A protein surface that mixes carboxylates with hydrophobic side chains sets a binder a difficult chemical problem. The nonpolar groups gain from being covered, but covering them also takes water away from nearby acids, which then need new partners. The lipoyl-binding domain-containing protein of Lacticaseibacillus saniviri presents such a surface, largely on β-strands and their adjoining loops, and the binder here is an antibody Fv. Nothing has been assayed: the structures, and every effect on binding, are a model's predictions.

The target sequence, which may be one domain of the protein, is: MAYFWQEEQADGTTKLGLTTEAQEELGQIKFVDLPDIGDQVTVDEPLFAVEAEKAVLDLDSPITGQVMQVHAALADQPELLNDMSQKQNWVVTVKQPK

The starting antibody is: VH: EVQLQESGPSLVKPSQTLSLTCSVTGDSSTSRFSSWIRKFPGNKLEYMGYIFYSGYTSYHPSLKSRISITRDTSKNQYYLQLNSVTTEDTATYYCARNLGRYWGQGTSVTVSS VL: DIVLTQSPATLSVTPGDSVSLSCRASQSVSRYLHWYQQKSHESPRLLIKYASTLMSGIPSRFSGSGSGTDFTLSINSVETEDFGMYFCQQSYTAAITFGGGTKLEIK

Folding the sequences together gives this model.
């Protein structure tokens, strides 16, 4: 299952957010543990953690790179990850090394 | 190559507080989901609770009145406190990372007079 | 609380045998079921996450299957280093639980 949608940004970073399939699988997101700006993420290794209605897990990154932005509002409003809008349900932007 | 090591007393008297430290070394900057798990005599495992890097904690309901998990992010250390221990808390205590991807070596704790 | 019932409690086999270990959940845990191995005097080792995803470094003779309430860990051609305890664990709820374990021992 693909947990993340990916969207290329004008500044060359890739934005990651939760797919509709992930939202349906996990249900309501209750708590998140976000990375910090500057963190290195590696494909198929944990990106961030969630406690959701239907699971507790680390969500693995689909790409390798450095975290450039974090959706900091998720710390207080994790329910934004259940929003249908990609403007709200994004998590990070990542700068890939290539 | 994340490495975890538990430390603390091996003997605690009934009614006292058990305090353990988990020290984490190695490269693990992206997910910092940490937990405490114990193994009783007879090979029974109990997931005691977990802590996010943010400080958010979730505890097993059976322990919720007695347990506290905390961390010091500057030292990369995680702590377990278990209050009012009895002989039934005698176990090997493990810290773990990433829902059990990485485990410490475990520390044996006996609760006895 | 989600109860995980593992069977059999003990499985005695000869190296080279193929075996299946069962874990049954008291309610659906979807695919959020994980398998651990613990040998004497060692820490648990994660073998399989999310029912069927083999962890890096784990021999391919290990495989997992199932979803919902019924899960199986399979070992093709058991080797002498495989003897020990096997535990399932669910993370479907924040009240994470383990099964009671299956001891895999030499006949």
């Amino acid at each position: 299952m693909a947990y993340f949608w990916q969207e290329e940004q004008a500044d060359g970073t890739t934005k990651l957010g939760l797919t509709t399939e992930a939202q349906e699988e996990l249900g309501q997101i209750k708590f998140v543990d976000l990375p910090d700006i500057g963190d290195q993420v590696t494909v198929d290794e944990p990106l961030f953690a969630v406690e959701a209605e239907k699971a507790v897990l680390d969500l693995d990154s689909p790409i390798t790179g450095q975290v450039m932005q974090v959706h900091a509002a998720l710390a207080d409003q994790p329910e934004l990850l259940n929003d249908m809008s990609q403007k709200q349900n994004w998590v990070v932007t990542v700068k890939q090394p290539k | 190559e994340v490495q975890l090591q538990e430390s603390g007393p091996s003997l605690v008297k009934p009614s006292q507080t058990l305090s353990l430290t988990c020290s984490v070394t190695g490269d693990s900057s992206t997910s910092r989901f940490s937990s405490w798990i114990r193994k009783f005599p007879g090979n029974k495992l109990e997931y005691m609770g977990y802590i996010f890097y943010s400080g958010y904690t979730s505890y097993h309901p059976s322990l919720k009145s007695r347990i506290s998990i905390t961390r010091d992010t500057s030292k990369n250390q995680y702590y377990l406190q278990l209050n009012s221990v009895t002989t039934e808390d005698t176990a090997t205590y493990y810290c773990a990372r990433n829902l059990g991807r990485y485990w410490g070596q475990g520390t044996s704790v006996t609760v006895s007079s | 609380d989600i109860v995980l019932t593992q069977s059999p409690a003990t499985l005695s086999v000869t190296p080279g045998d193929s075996v299946s270990l069962s874990c049954r959940a008291s309610q659906s845990v979807s695919r959020y079921l994980h398998w651990y191995q613990q040998k004497s005097h060692e820490s648990p080792r994660l073998l399989i996450k999310y029912a069927s995803t083999l962890m890096s470094g784990i021999p391919s003779r290990f495989s997992g299957s199932g979803s919902g309430t019924d899960f199986t860990l399979s070992i093709n051609s058991v080797e002498t280093e495989d003897f020990g305890m096997y535990f399932c664990q669910q993370s479907y709820t924040a009240a994470i639980t383990f099964g009671g374990g299956t001891k895999l021992e030499i006949k």

Residues are numbered sequentially along each chain, not by an antibody scheme. Antibody residues are marked heavy or light, and all others belong to the target. Each mutant carries one swap and is compared with the working design, the best sequence so far.

The first mutant is heavy p.Phe33Ile, in CDR-H1, and its predicted binding is worse than that of the starting design. The phenylalanine ring rests on the strand residues Ala49 and Val56, whereas isoleucine reaches only Ala49. Nearby, heavy Thr30 and heavy Ser31 change partners, the latter giving up its hydrogen bond to Asp58. The shorter, branched side chain probably leaves Val56 less well covered and offers nothing in return.

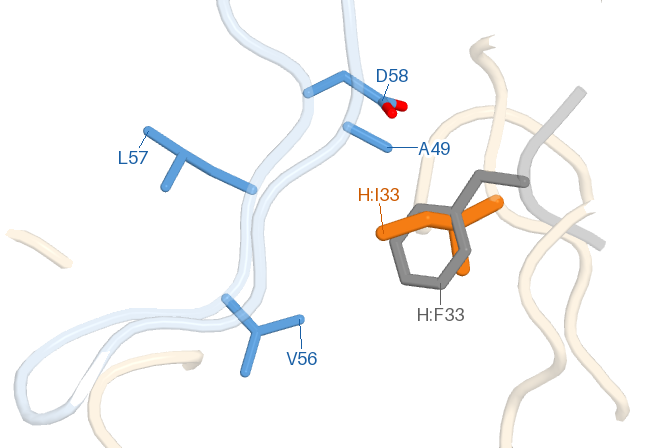
Heavy p.Phe33Ile beside Ala49, Val56, Leu57 and Asp58, with the old side chain gray, the new one orange and target residues blue. Only one of the repeated predictions is pictured each time, with dashes for its possible hydrogen bonds; some don't hold up in repeat predictions, and the text doesn't count them.

With heavy p.Phe52Arg, in CDR-H2, the predicted complex is much looser than with the working design. Heavy Phe52 lies across Phe31, Val32, Asp33, Ala49 and Val50, a largely nonpolar patch. The arginine mutant cannot be placed reliably on the target, so its contacts are unknown. A flexible, charged side chain is plausibly a poor substitute for a flat ring here, even with an acid close by.

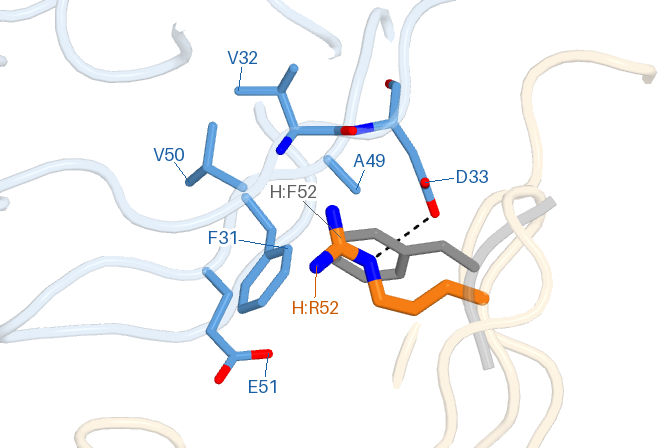
Heavy p.Phe52Arg with target residues Phe31, Val32, Asp33, Ala49, Val50 and Glu51.

Heavy p.Phe33Lys is predicted to be strongly unfavorable for binding. The packing on Ala49 and Val56 disappears, and the lysine merely grazes Asp33 and Asp58. Heavy Asn98 also loses its hydrogen bond to Asp58. An ammonium group is costly to strip of water, and this one apparently finds no firm salt bridge to repay that cost.

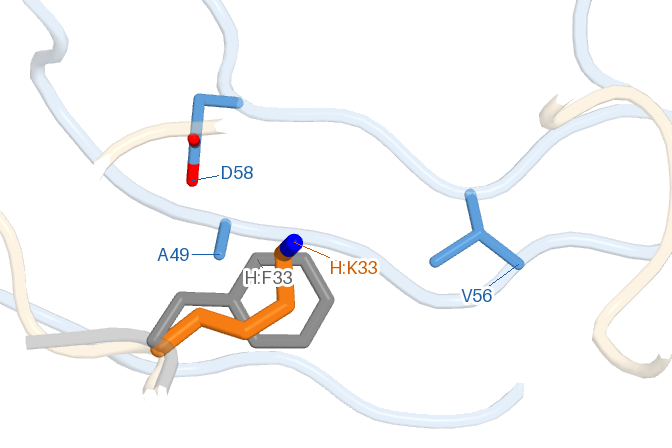
Heavy p.Phe33Lys near Ala49, Val56 and Asp58.

Per the model, light p.Tyr92Phe, in CDR-L3, moves binding neither up nor down. Either ring packs against Lys54, and the hydrogen bond to Ala55 joins backbone to backbone, so it survives the swap. The tyrosine hydroxyl appears to add little, and the working design stays as it is.

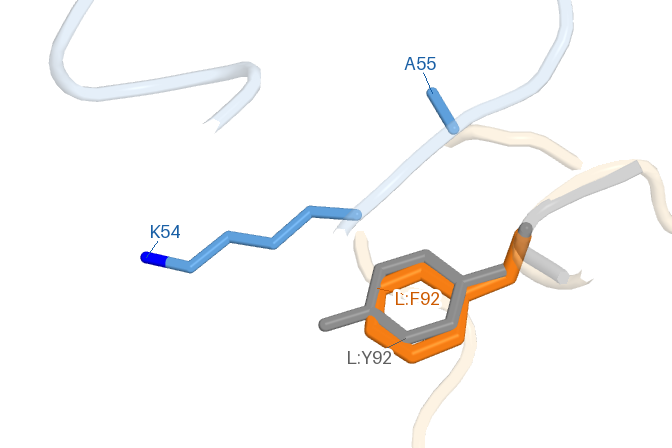
Light p.Tyr92Phe beside Lys54 and Ala55.

Modelled binding after heavy p.Phe33Leu is worse than that of the working design. Like isoleucine, leucine keeps Ala49 and misses Val56, this time with no changes elsewhere in the interface. Hydrophobicity alone therefore seems insufficient when the side chain lacks the reach of the ring.

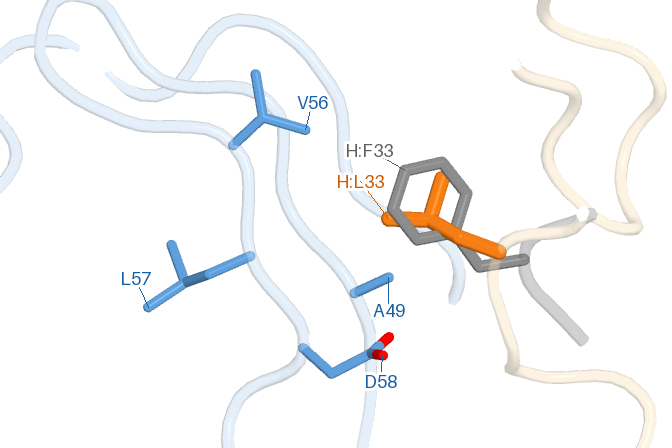
Heavy p.Phe33Leu among Ala49, Val56, Leu57 and Asp58.

The complex bearing light p.Arg31Gly, in CDR-L1, is predicted to be looser than that of the working design. The arginine packs on Tyr3, hydrogen-bonds to it and forms a salt bridge with the helix residue Glu25. Glycine keeps no stable contact, and neighboring light Tyr32 loses its own hydrogen bond to Tyr3. The long side chain probably helps to organize this whole corner of the site.

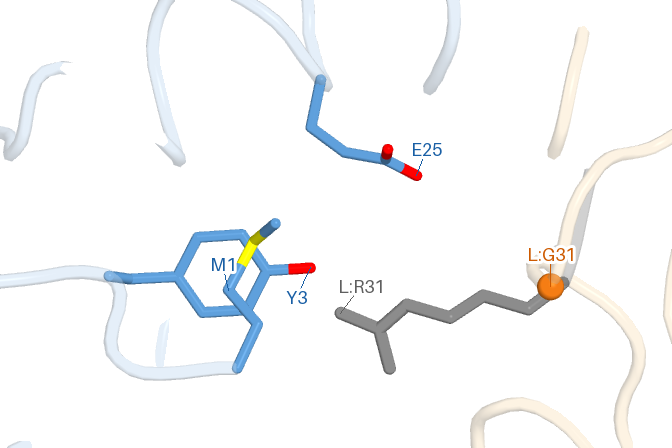
Light p.Arg31Gly with Met1, Tyr3 and Glu25.

Heavy p.Tyr56Ala, in CDR-H2, is computed to be unfavorable for binding. The tyrosine packs on Phe31 and Glu51 and hydrogen-bonds to the glutamate, while alanine retains only Phe31. Heavy Phe52 gains contact with Glu51 and light Ser91 with Val56, but this extra packing apparently cannot replace a ring that also gives the carboxylate a polar partner.

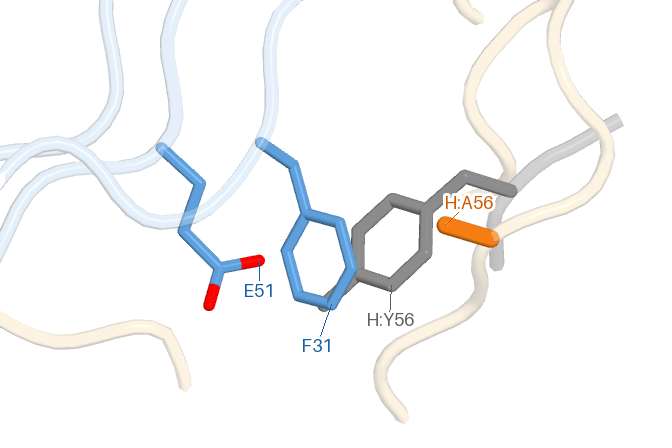
Heavy p.Tyr56Ala beside Phe31 and Glu51.

After heavy p.Tyr56His, the model moves binding upward. Histidine packs on Phe31 and Glu51 and hydrogen-bonds to Glu51, just as tyrosine does, so the contacts alone do not explain the gain. The compact imidazole may fit better or hold its donor at a better angle. This mutant becomes the working design, and heavy His56 is carried forward.

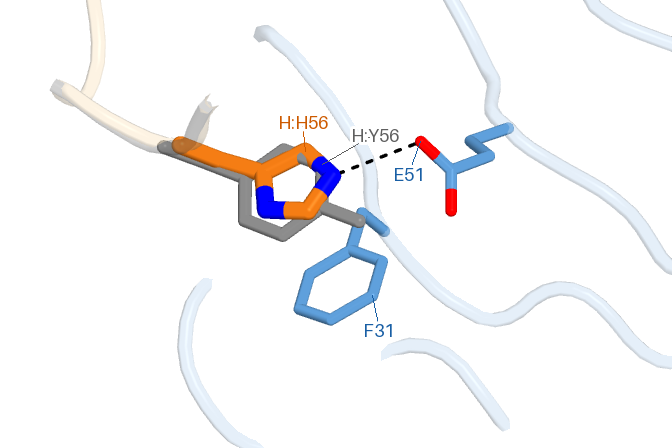
Heavy p.Tyr56His beside Phe31 and Glu51.

On this background, predicted binding after heavy p.Phe33Gln is on par with that of the working design. Glutamine gives up the packing on Ala49 and Val56 but hydrogen-bonds to Asp58. That bond may be the compensation that isoleucine, leucine and lysine lack, although they were tried before heavy His56 was present. With no gain, the phenylalanine stays.

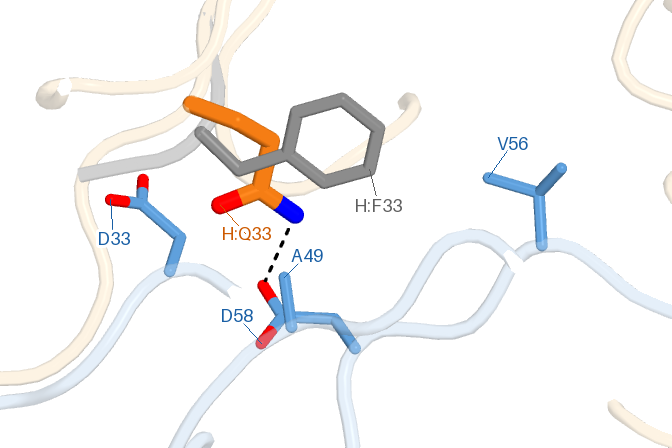
Heavy p.Phe33Gln among Asp33, Ala49, Val56 and Asp58.

The modelled complex with heavy p.Ser29Lys, in CDR-H1, is likely no different in strength from that of the working design. The serine hydrogen-bonds to the backbone of Gln40, whereas lysine only brushes Asp39. Heavy Arg101 also loses its packing on Pro46 and a salt bridge with Asp60. The contacts do not show why these losses cost so little, and the swap is not kept.

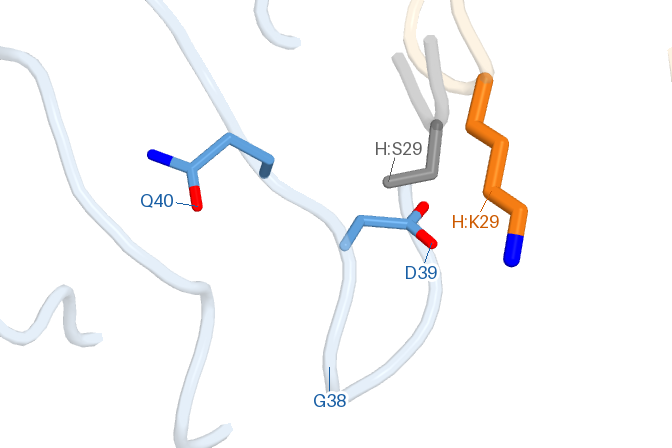
Heavy p.Ser29Lys near Gly38, Asp39 and Gln40.

Heavy p.Phe52Asn is predicted to be highly unfavorable for binding. Of the broad patch under the ring, asparagine retains only a glancing contact with Phe31. Heavy Asn52's neighbors shift too: heavy Ser54 loses its backbone hydrogen bond to Asp33, and heavy His56 its packing on Glu51. New contacts from heavy Phe33 and heavy Tyr53 to Asp33, and from light Tyr32 to Leu57, do not make up the difference. Together with the arginine mutant, this suggests that a large nonpolar face at heavy position 52 seats the loop.

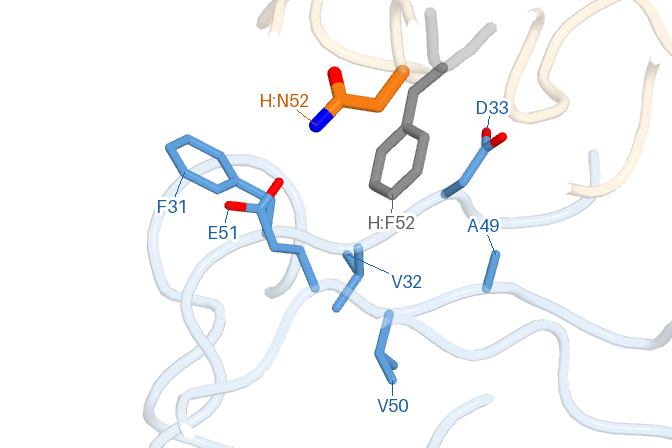
Heavy p.Phe52Asn with Phe31, Val32, Asp33, Ala49, Val50 and Glu51.

Light p.Tyr92Phe returns, now alongside heavy His56, and the model again shifts binding in neither direction. The packing on Lys54 and the backbone bond to Ala55 persist. The hydroxyl looks dispensable in both backgrounds, but removing it brings no advantage, so tyrosine remains.

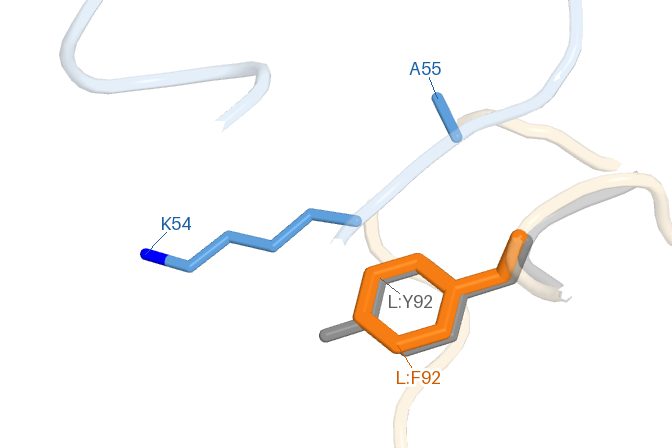
Light p.Tyr92Phe, in the heavy His56 background, beside Lys54 and Ala55.

Binding after heavy p.Tyr53Ser, in CDR-H2, is expected to match that of the working design. The tyrosine holds Asp33 through its backbone, and serine keeps that bond while adding another from its side chain. Heavy Phe33 gains a backbone bond to Asp33 as heavy Ser54 loses one. The network seems rearranged more than strengthened, and the swap is set aside.

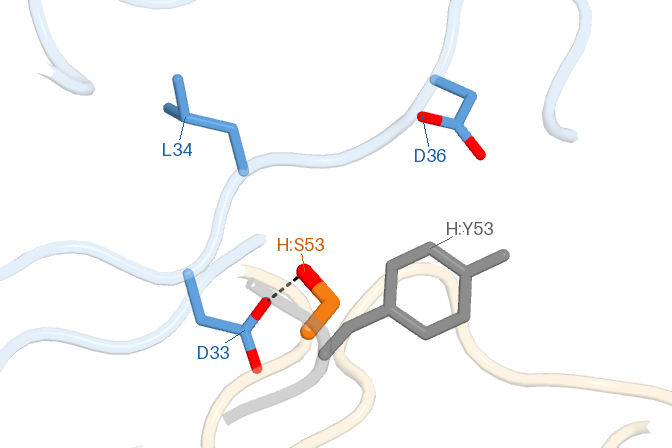
Heavy p.Tyr53Ser near Asp33, Leu34 and Asp36.

With heavy p.Tyr53Asp, the predicted complex is tighter than with the working design. The backbone bond to Asp33 remains, but the new carboxylate sits near that acid, which would ordinarily be repulsive. Elsewhere, heavy Arg32 gains packing on Pro35 and heavy Phe33 on Leu57, while heavy Thr30 loses Val41, heavy Phe52 loses Val50 and heavy Asn98 loses its bond to Asp58. A small reseating of the loops may be responsible, but these mixed changes give no clear explanation. Heavy Asp53 joins heavy His56 in the working design.

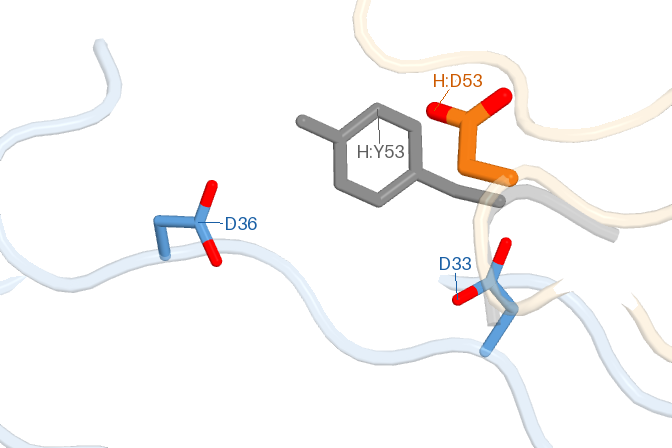
Heavy p.Tyr53Asp near Asp33 and Asp36.

At the adjacent position, heavy p.Ser54Asn is computed to be favorable for binding. Serine offers only a backbone hydrogen bond to Asp33. Asparagine keeps it, packs on Asp33 and adds a hydrogen bond to the backbone of Val32. The longer amide probably suits this strand because it can reach a main-chain partner without adding charge. The swap is carried forward with the earlier two.

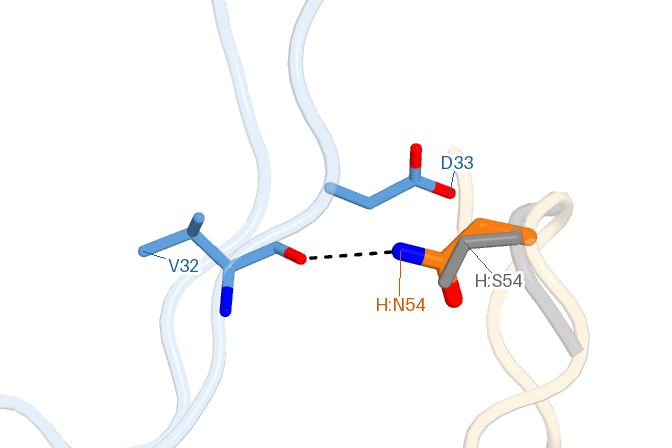
Heavy p.Ser54Asn beside Val32 and Asp33.

Per the model, heavy p.Arg32Phe, in CDR-H1, leaves binding about where it is. The arginine packs on Asp33 and forms a salt bridge with Asp39, whereas phenylalanine makes only slight contact with Asp58. Heavy Asn54 gains a further hydrogen bond to Asp33, while heavy Thr30 and heavy Ser31 lose theirs to the Pro46 backbone and Asp58. The salt bridge may be worth little net energy, though the contacts leave this unsettled. The arginine is retained.

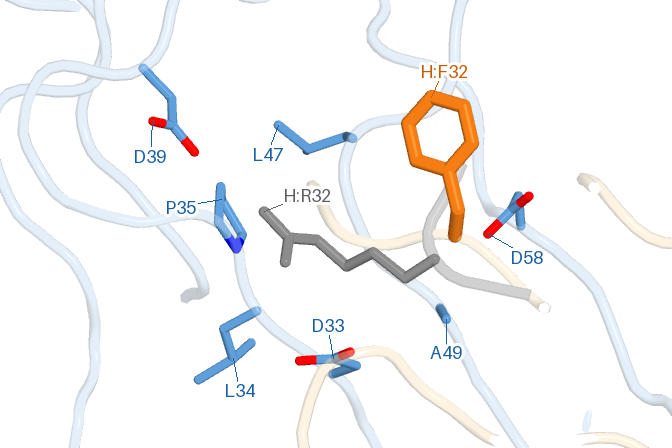
Heavy p.Arg32Phe among Asp33, Leu34, Pro35, Asp39, Leu47, Ala49 and Asp58.

The best design overall thus carries heavy p.Tyr53Asp, p.Ser54Asn and p.Tyr56His, all in CDR-H2. Its predicted binding is far better than that of the starting antibody, and its interface is modelled with confidence.

Its sequence is: VH: EVQLQESGPSLVKPSQTLSLTCSVTGDSSTSRFSSWIRKFPGNKLEYMGYIFDNGHTSYHPSLKSRISITRDTSKNQYYLQLNSVTTEDTATYYCARNLGRYWGQGTSVTVSS VL: DIVLTQSPATLSVTPGDSVSLSCRASQSVSRYLHWYQQKSHESPRLLIKYASTLMSGIPSRFSGSGSGTDFTLSINSVETEDFGMYFCQQSYTAAITFGGGTKLEIK

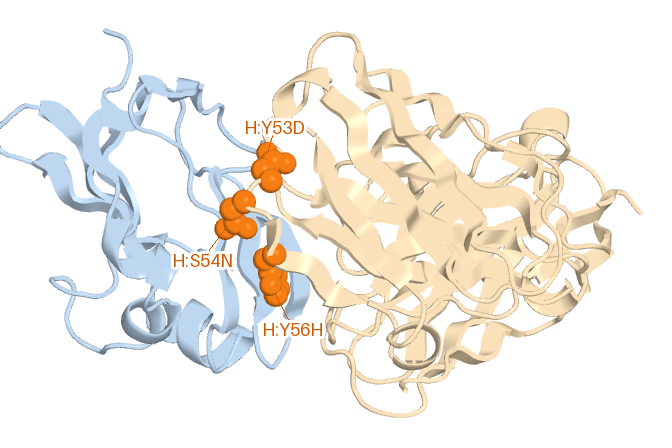
The whole final complex, with the target pale blue, the antibody pale orange and the side chains that differ from the start as orange spheres.

For this target, the predictions favor a hydrophobic center bordered by well-placed hydrogen-bonding groups. Heavy position 52 wants phenylalanine's broad face over Phe31, Val32 and Ala49. Heavy position 33 is served by a ring spanning Ala49 and Val56, or about equally by a glutamine that reaches Asp58. Heavy position 56 favors a ring that can hydrogen-bond to Glu51, histidine above tyrosine. Beside Val32 and Asp33, the model prefers asparagine at heavy 54 and, for unclear reasons, aspartate at heavy 53. On the light chain, it favors keeping Arg31 against the target's Tyr3 and near Glu25, while light position 92 accepts either tyrosine or phenylalanine against Lys54.

The predictions argue against arginine or asparagine at heavy 52, lysine or branched aliphatic side chains at heavy 33, and cutting back heavy 56 or light 31. Acidic as the site is, none of the lysines or arginines introduced improves predicted binding, so shape and hydrogen-bond placement appear to be better guides than opposite charge alone.